The target is the substrate-binding portion of a LysR family transcriptional regulator from Actinomycetes.

Target sequence: MDEALGLVDSDEADVALLPTPSSGRFTITAVAEEEIVLATASGHPLARQSAVRLEDLEGAPLVHFAPDNGLSTWLDQSFARAGVRLEPVMRTSVTTAAPQLAAAGLGIAVCPVSAVSDGFPGAVRPFSPRWIRQLVAVTSGEPDPLVARFIGNLRSHGVRVPRGVRAQLAEGGSSAGGSSAGTPGPSS

The site takes in an exposed strand edge at target D14 to L18, a helix spanning L146 to H157, and a neighbouring region around E34, L71 and R133. The binder is a 64-residue miniprotein that meets it with a helix, strands and loops.

Starting design: QDMSKKSFFDWLFKEEFGNFKDVVLRISRKGSKWRILVKSFPANGSSDDAVVEEFDVDLNDDDN

In silico complex, binder last:
């Protein structure tokens, strides 16, 4: 993150795309939001709830991501902030493999919704409150018209969620109704 | 490499954002296309391991 921001500050880069910057000297434009979700086998006890709290995962066997994956590090920091300990029983370098292995009953997966494939045979549940991460575009000031057009097009494209997955999340979202966006995980 | 706007943004969201990489871009105009230099950083690697890729992306092939 700091290196990417340095390149924008020095005009070596026109724009950085970041999960969320820690400092605000830059011009920041929201580009996309992506939900972090629980994936399980369809018969898993946690799937009996329409939405889950992060603390409900205490001690659960986790199909996690490889240590060199930024998603692994970010999730571990989020679990630590929430005071929740999960038991990594497997690690994968293929982001889509984690929910698939969870659907097969090898544990649970905590993953971005984009990791869940169309026709997913398992259960997908939102967290309560909803766990949303943001992608932002960062520039050193007003972007020139070409860069501004790029950012606008990227924002209009957005992130796609399979219909079946969206339906499962909507059922859980009734408990979180309306604009419950905001803080990552309940105690993070 | 030449890409449609849709294909480029699909790639960017799925392969870069989905893998939690930090990404920086240089953007210039090449005729009817954007020329985009993408530099991505591994999450816990050295800056020397950054990957640089170049794309030519059509400015005018979106669905209006």
């Amino acid at each position: 993150m700091d290196e990417a921001l340095g390149l924008v500050d020095s005009d070596e880069a026109d724009v950085a795309l970041l999960p969320t910057p820690s400092s605000g000297r830059f011009t920041i434009t929201a580009v996309a939001e992506e939900e972090i979700v629980l994936a399980t086998a369809s018969g898993h006890p946690l799937a009996r709830q329409s939405a889950v709290r992060l603390e409900d995962l205490e001690g659960a066997p986790l199909v996690h991501f490889a240590p060199d994956n930024g998603l692994s590090t970010w999730l571990d920091q989020s679990f630590a902030r929430a005071g929740v300990r999960l038991e990594p029983v497997m690690r994968t370098s293929v982001t889509t493999a984690a929910p698939q292995l969870a659907a097969a009953g090898l544990g649970i997966a905590v993953c971005p919704v984009s990791a869940v494939s169309d026709g997913f045979p398992g259960a997908v549940r939102p967290f309560s409150p909803r766990w949303i991460r943001q992608l932002v575009a960062v520039t050193s000031g007003e972007p020139d018209p070409l860069v501004a057009r790029f950012i606008g097009n990227l924002r209009s494209h957005g992130v796609r969620v399979p219909r079946g997955v969206r339906a499962q999340l909507a059922e859980g979202g009734s408990s979180a109704g309306g604009s419950s966006a905001g803080t990552p995980g309940p105690s993070s | 490499q030449d890409m449609s706007k849709k294909s480029f943004f699909d790639w960017l969201f799925k392969e870069e954002f989905g893998n939690f990489k930090d990404v920086v871009l240089r953007i210039s105009r090449k005729g009817s296309k954007w020329r985009i230099l993408v530099k991505s950083f591994p999450a816990n690697g050295s800056s020397d391991d950054a990957v640089v890729e170049e794309f030519d992306v059509d400015l005018n092939d979106d669905d209006n």

All structures and changes in binding here come from computation, not measurement. Each mutant is built on the best design so far, called the working design, and compared with it.

## Mutant 1: position 24

Q: Would you estimate that V to T at position 24 improves, impairs or maintains binding?

A: It likely maintains predicted binding and is not kept. On the binder's pairing strand, V24 rests against target A4, A13 and A16. Threonine holds these contacts and adds L7, so its similar branched shape seems to suffice.

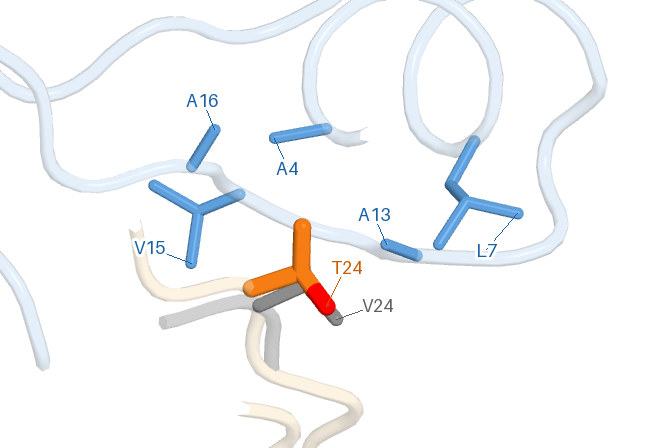
V to T at binder position 24, old side chain gray and new orange, with target A4, L7, A13 and A16 in blue. Dashes in these pictures mark polar contacts in a single prediction; the text counts only contacts that most of the models share.

## Mutant 2: position 41

Q: After F to I at position 41, does the binder hold the target more or less avidly?

A: Apparently neither; predicted binding is unchanged, and F41 stays. Its ring extends from a binder strand to target E3 and A4. Isoleucine only grazes these and L7, suggesting that close contact here matters little.

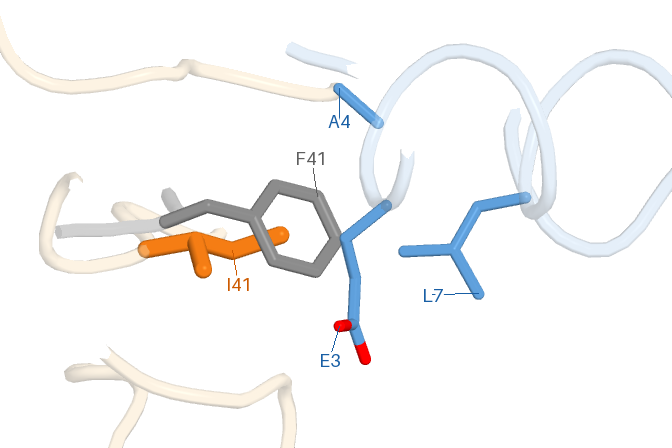
F to I at binder position 41, with target E3, A4 and L7.

## Mutant 3: positions 18 and 41

Q: Is G to H at position 18, with F to I at position 41, predicted to strengthen or weaken binding?

A: Neither; predicted binding stays about the same, and the pair is dropped. In the binder's helix, G18 only brushes target T95 and R133. Histidine hydrogen-bonds to target E34 and S114 and nestles against L71, T95 and P112, while binder I41 just skims target L7. The contacts do not explain the lack of gain.

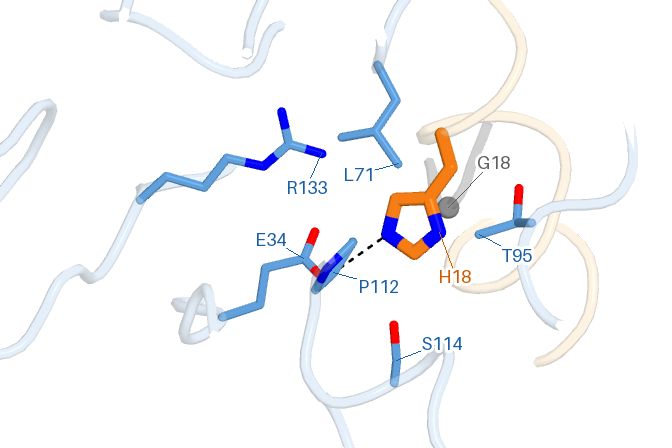
G to H at binder position 18, with target E34, L71, T95, P112 and S114.

## Mutant 4: position 20

Q: Does F to Y at position 20 make a better binder than the working design?

A: No, they are predicted to be on par, so F20 stays. This binder loop residue lies against target L71, W74 and R133. Tyrosine also reaches P19 and G70 and hydrogen-bonds to R133, without evident benefit.

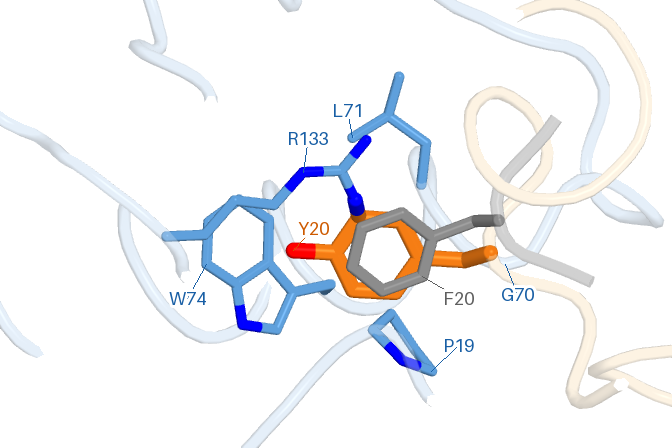
F to Y at binder position 20, with target P19, G70, L71, W74 and R133.

## Mutant 5: positions 17 and 18

Q: Might F to M at position 17, with G to H at position 18, be expected to bind more poorly?

A: No; it is expected to bind better and becomes the working design. Binder F17 contacts target E34 and R133 to L135, whereas flexible methionine settles among hydrophobic L17, L18 and L135. Binder H18 again bonds to target E34 and S114, and to the L71 backbone. Methionine may suit histidine better as a neighbour, though this mutant cannot divide the credit.

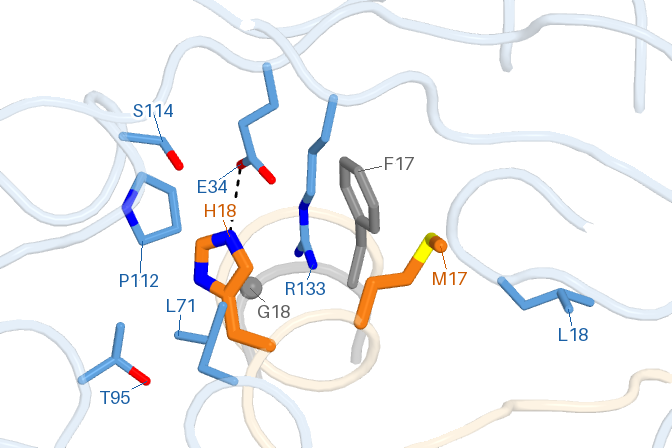
F to M at binder position 17 and G to H at position 18, with target L18, E34, L71 and S114.

## Mutant 6: position 5

Q: Would you estimate that K to M at position 5 improves, impairs or maintains binding?

A: Binding is likely maintained in the model, and K5 stays. This lysine in the binder's helix touches target N153 and hydrogen-bonds to it. Methionine keeps only the touch, so the bond appears dispensable.

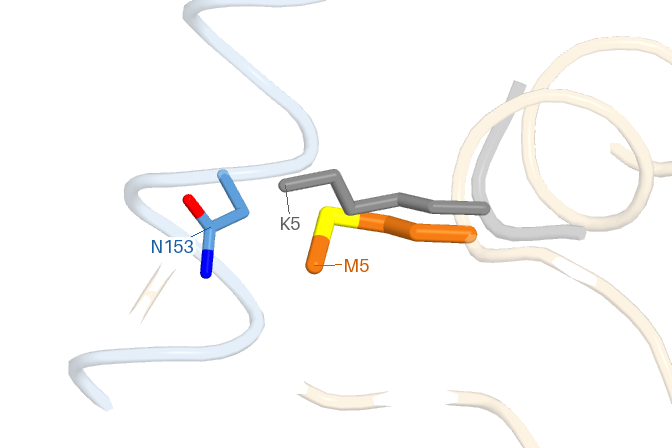
K to M at binder position 5, with target N153.

## Mutant 7: positions 6 and 13

Q: After K to R at position 6 and F to M at position 13, is binding more or less avid?

A: Less avid, the prediction suggests, so neither is kept. From the binder's helix, F13 fills a largely nonpolar pocket formed by target V31, A32, L135, L154 and H157 to V159. Methionine reaches only L135 and L154. Binder R6 also has less contact with target H157 than lysine does. The underfilled pocket is a plausible cause, but is not tested alone.

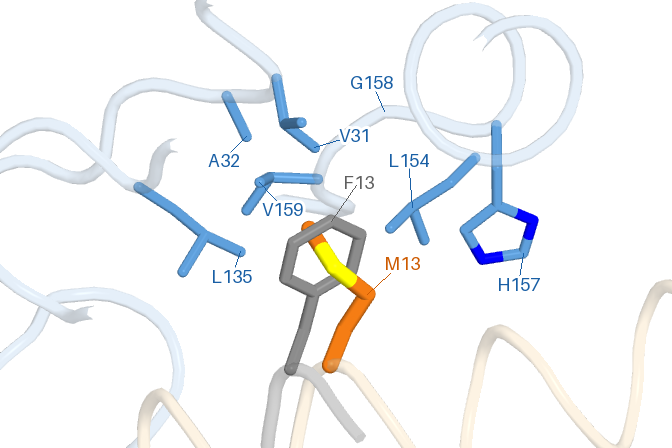
F to M at binder position 13, with target V31, A32, L135, L154 and H157.

## Mutant 8: position 18

Q: Is H to G at position 18 predicted to strengthen or weaken binding?

A: It is predicted to weaken it, and H18 stays. Glycine gives up the hydrogen bonds to target E34, S114 and L71, leaving only glancing contact. This isolates histidine's contribution alongside binder M17. Since mutant 3 shows no gain with F17 and I41 present, the benefit seems to depend on context.

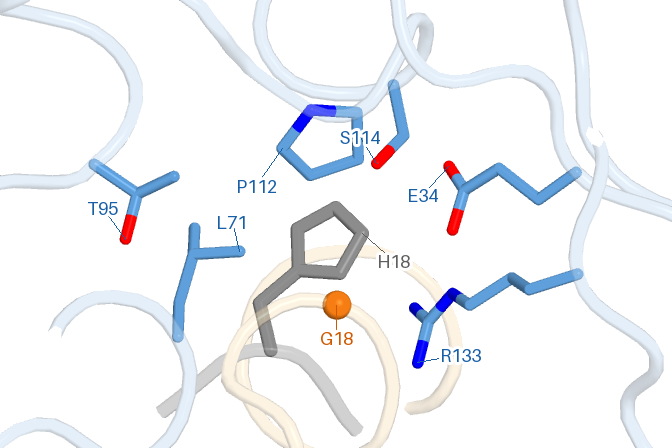
H to G at binder position 18, with target E34, L71, T95, P112 and S114.

## Mutant 9: position 59

Q: Does L to M at position 59 make a better binder than the working design?

A: Yes, it is predicted to be better and becomes the working design. In a binder loop, L59 offers target R149 a backbone hydrogen bond. Methionine retains it and lays its side chain along target L146 and R149, while binder R29 and W34 gain contacts with L146. A longer, unbranched nonpolar chain probably reaches this surface more easily.

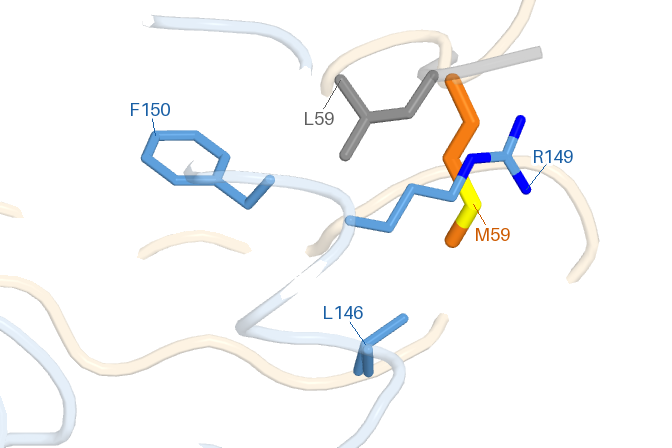
L to M at binder position 59, with target L146, R149 and F150.

## Mutant 10: positions 9 and 34

Q: Might F to R at position 9, with W to F at position 34, be expected to bind more poorly?

A: Yes, poorer binding is expected, and both are discarded. Binder F9, in the helix, covers target F150, N153, L154 and H157. Arginine hydrogen-bonds to the target backbone but leaves F150 and H157. On a binder strand, F34 lacks tryptophan's ring NH and loses both the bond to target L146's backbone and contact with N153. Either substitution could be responsible.

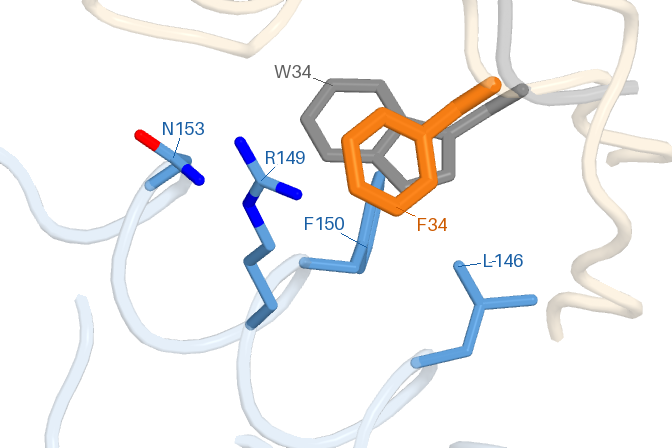
W to F at binder position 34, with target L146, R149, F150 and N153.

## Mutant 11: positions 5 and 59

Q: Would you estimate that K to L at position 5, with M to I at position 59, improves, impairs or maintains binding?

A: It likely impairs predicted binding and is set aside. Binder L5 loses the hydrogen bond to target N153, a loss tolerated in mutant 6. Binder I59 still touches target R149 but loses the backbone bond and the contact with L146. Shorter, branched isoleucine is thus the likelier cause, though it is not isolated.

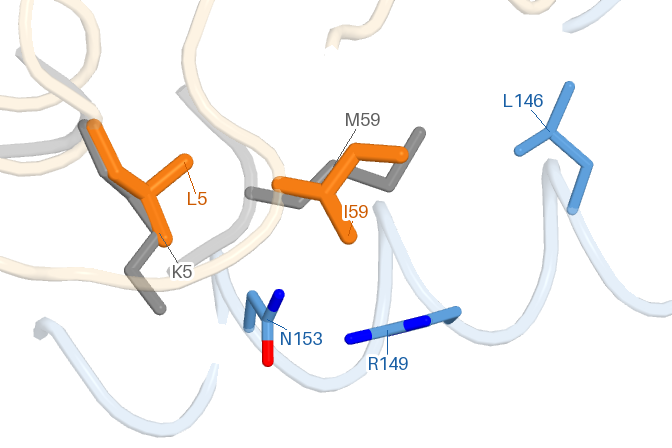
K to L at binder position 5 and M to I at position 59, with target L146, R149 and N153.

## Mutant 12: position 25

Q: After L to D at position 25, does the binder hold the target more or less avidly?

A: Far less avidly, by prediction, so L25 stays. It pairs its backbone with target D14 and V15 and tucks its side chain against V15, L17 and F150. Aspartate retains only the D14 pairing. Placing a charge in this hydrophobic patch probably costs both packing and strand pairing.

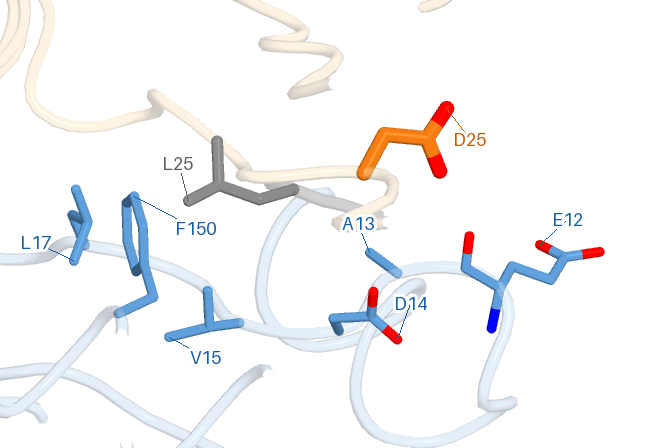
L to D at binder position 25, with target D14, V15, L17 and F150.

## Mutant 13: positions 41 and 59

Q: Is F to K at position 41, with M to E at position 59, predicted to strengthen or weaken binding?

A: It is predicted to weaken it greatly, and neither is kept. Binder K41 forms a salt bridge with target E3 but leaves A4 and L7. Binder E59 forms one with target R149 but loses methionine's packing and backbone bond. Exposed ion pairs seem a poor trade for nonpolar contact, although each substitution's share is unknown.

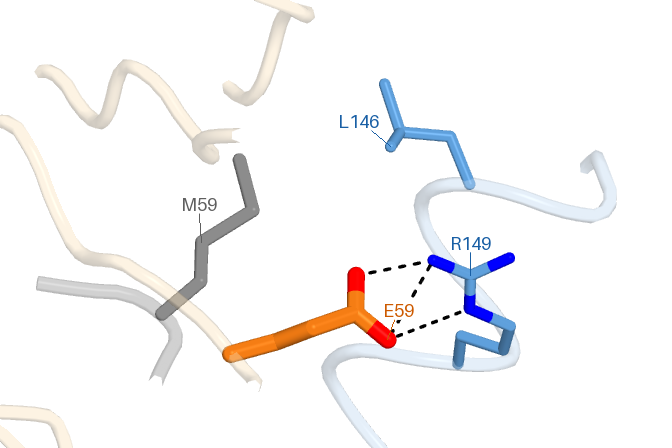
M to E at binder position 59, with target L146 and R149.

## Mutant 14: position 6

Q: Does K to H at position 6 make a better binder than the working design?

A: No, the model puts them on par, and K6 stays. Both side chains lean from the binder's helix against target H157. Histidine removes a positive charge near target R160, but that repulsion appears unimportant.

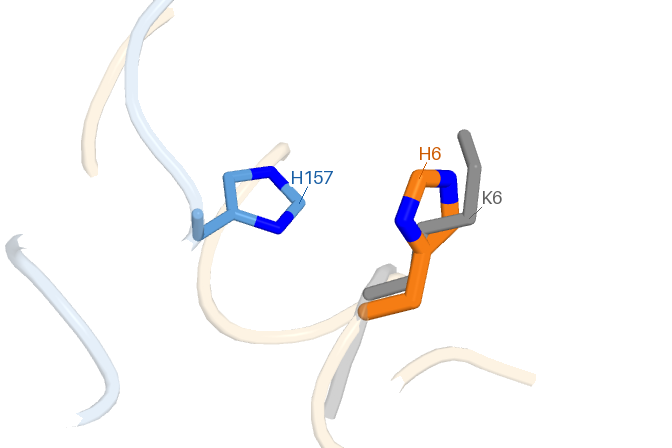
K to H at binder position 6, with target H157.

## Mutant 15: position 9

Q: Might F to Y at position 9 be expected to bind more poorly?

A: Yes, poorer binding is expected, so F9 stays. Tyrosine keeps the contacts with target F150, N153, L154 and H157 and adds hydrogen bonds to the F150 and L154 backbone. The contacts alone do not explain the decline; burying a polar group may be costly, which would also fit arginine in mutant 10.

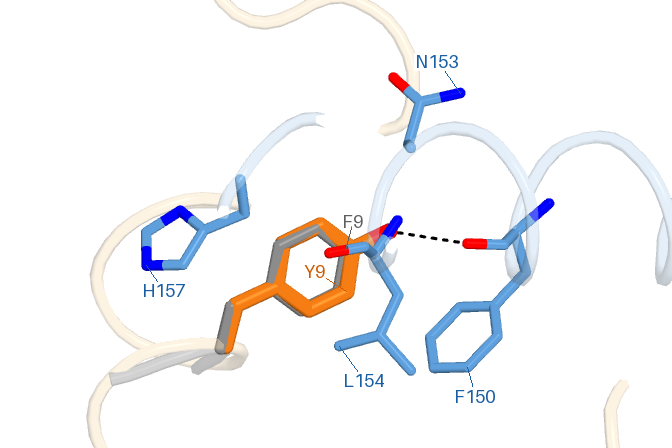
F to Y at binder position 9, with target F150, N153, L154 and H157.

## What the target wants

The best design is mutant 9, carrying F to M at position 17, G to H at position 18 and L to M at position 59. It is predicted to bind far better than the starting design, with a confidently modelled interface.

Final design: QDMSKKSFFDWLFKEEMHNFKDVVLRISRKGSKWRILVKSFPANGSSDDAVVEEFDVDMNDDDN

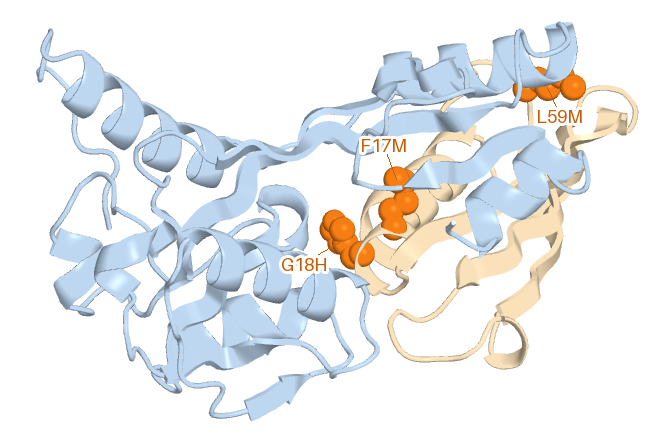
The whole final complex, with the target pale blue, the binder pale orange and side chains that differ from the start as orange spheres.

The predictions favor a binder strand paired with the target's exposed edge, with hydrophobic L25 against target V15, L17 and F150. They favor plain phenylalanine at binder position 9 and, less certainly because they are changed only in pairs, the large rings of F13 and W34. Binder H18, accompanied by M17, supplies hydrogen bonds to target E34 and S114, while binder M59 supplies nonpolar reach to target L146 and R149.

Binder positions 5, 6, 20, 24 and 41 each tolerate the single substitution tried. The predictions argue against a negative charge at position 25, polar groups at position 9, glycine at 18 beside M17, and trading nonpolar contacts for salt bridges at 41 and 59 together.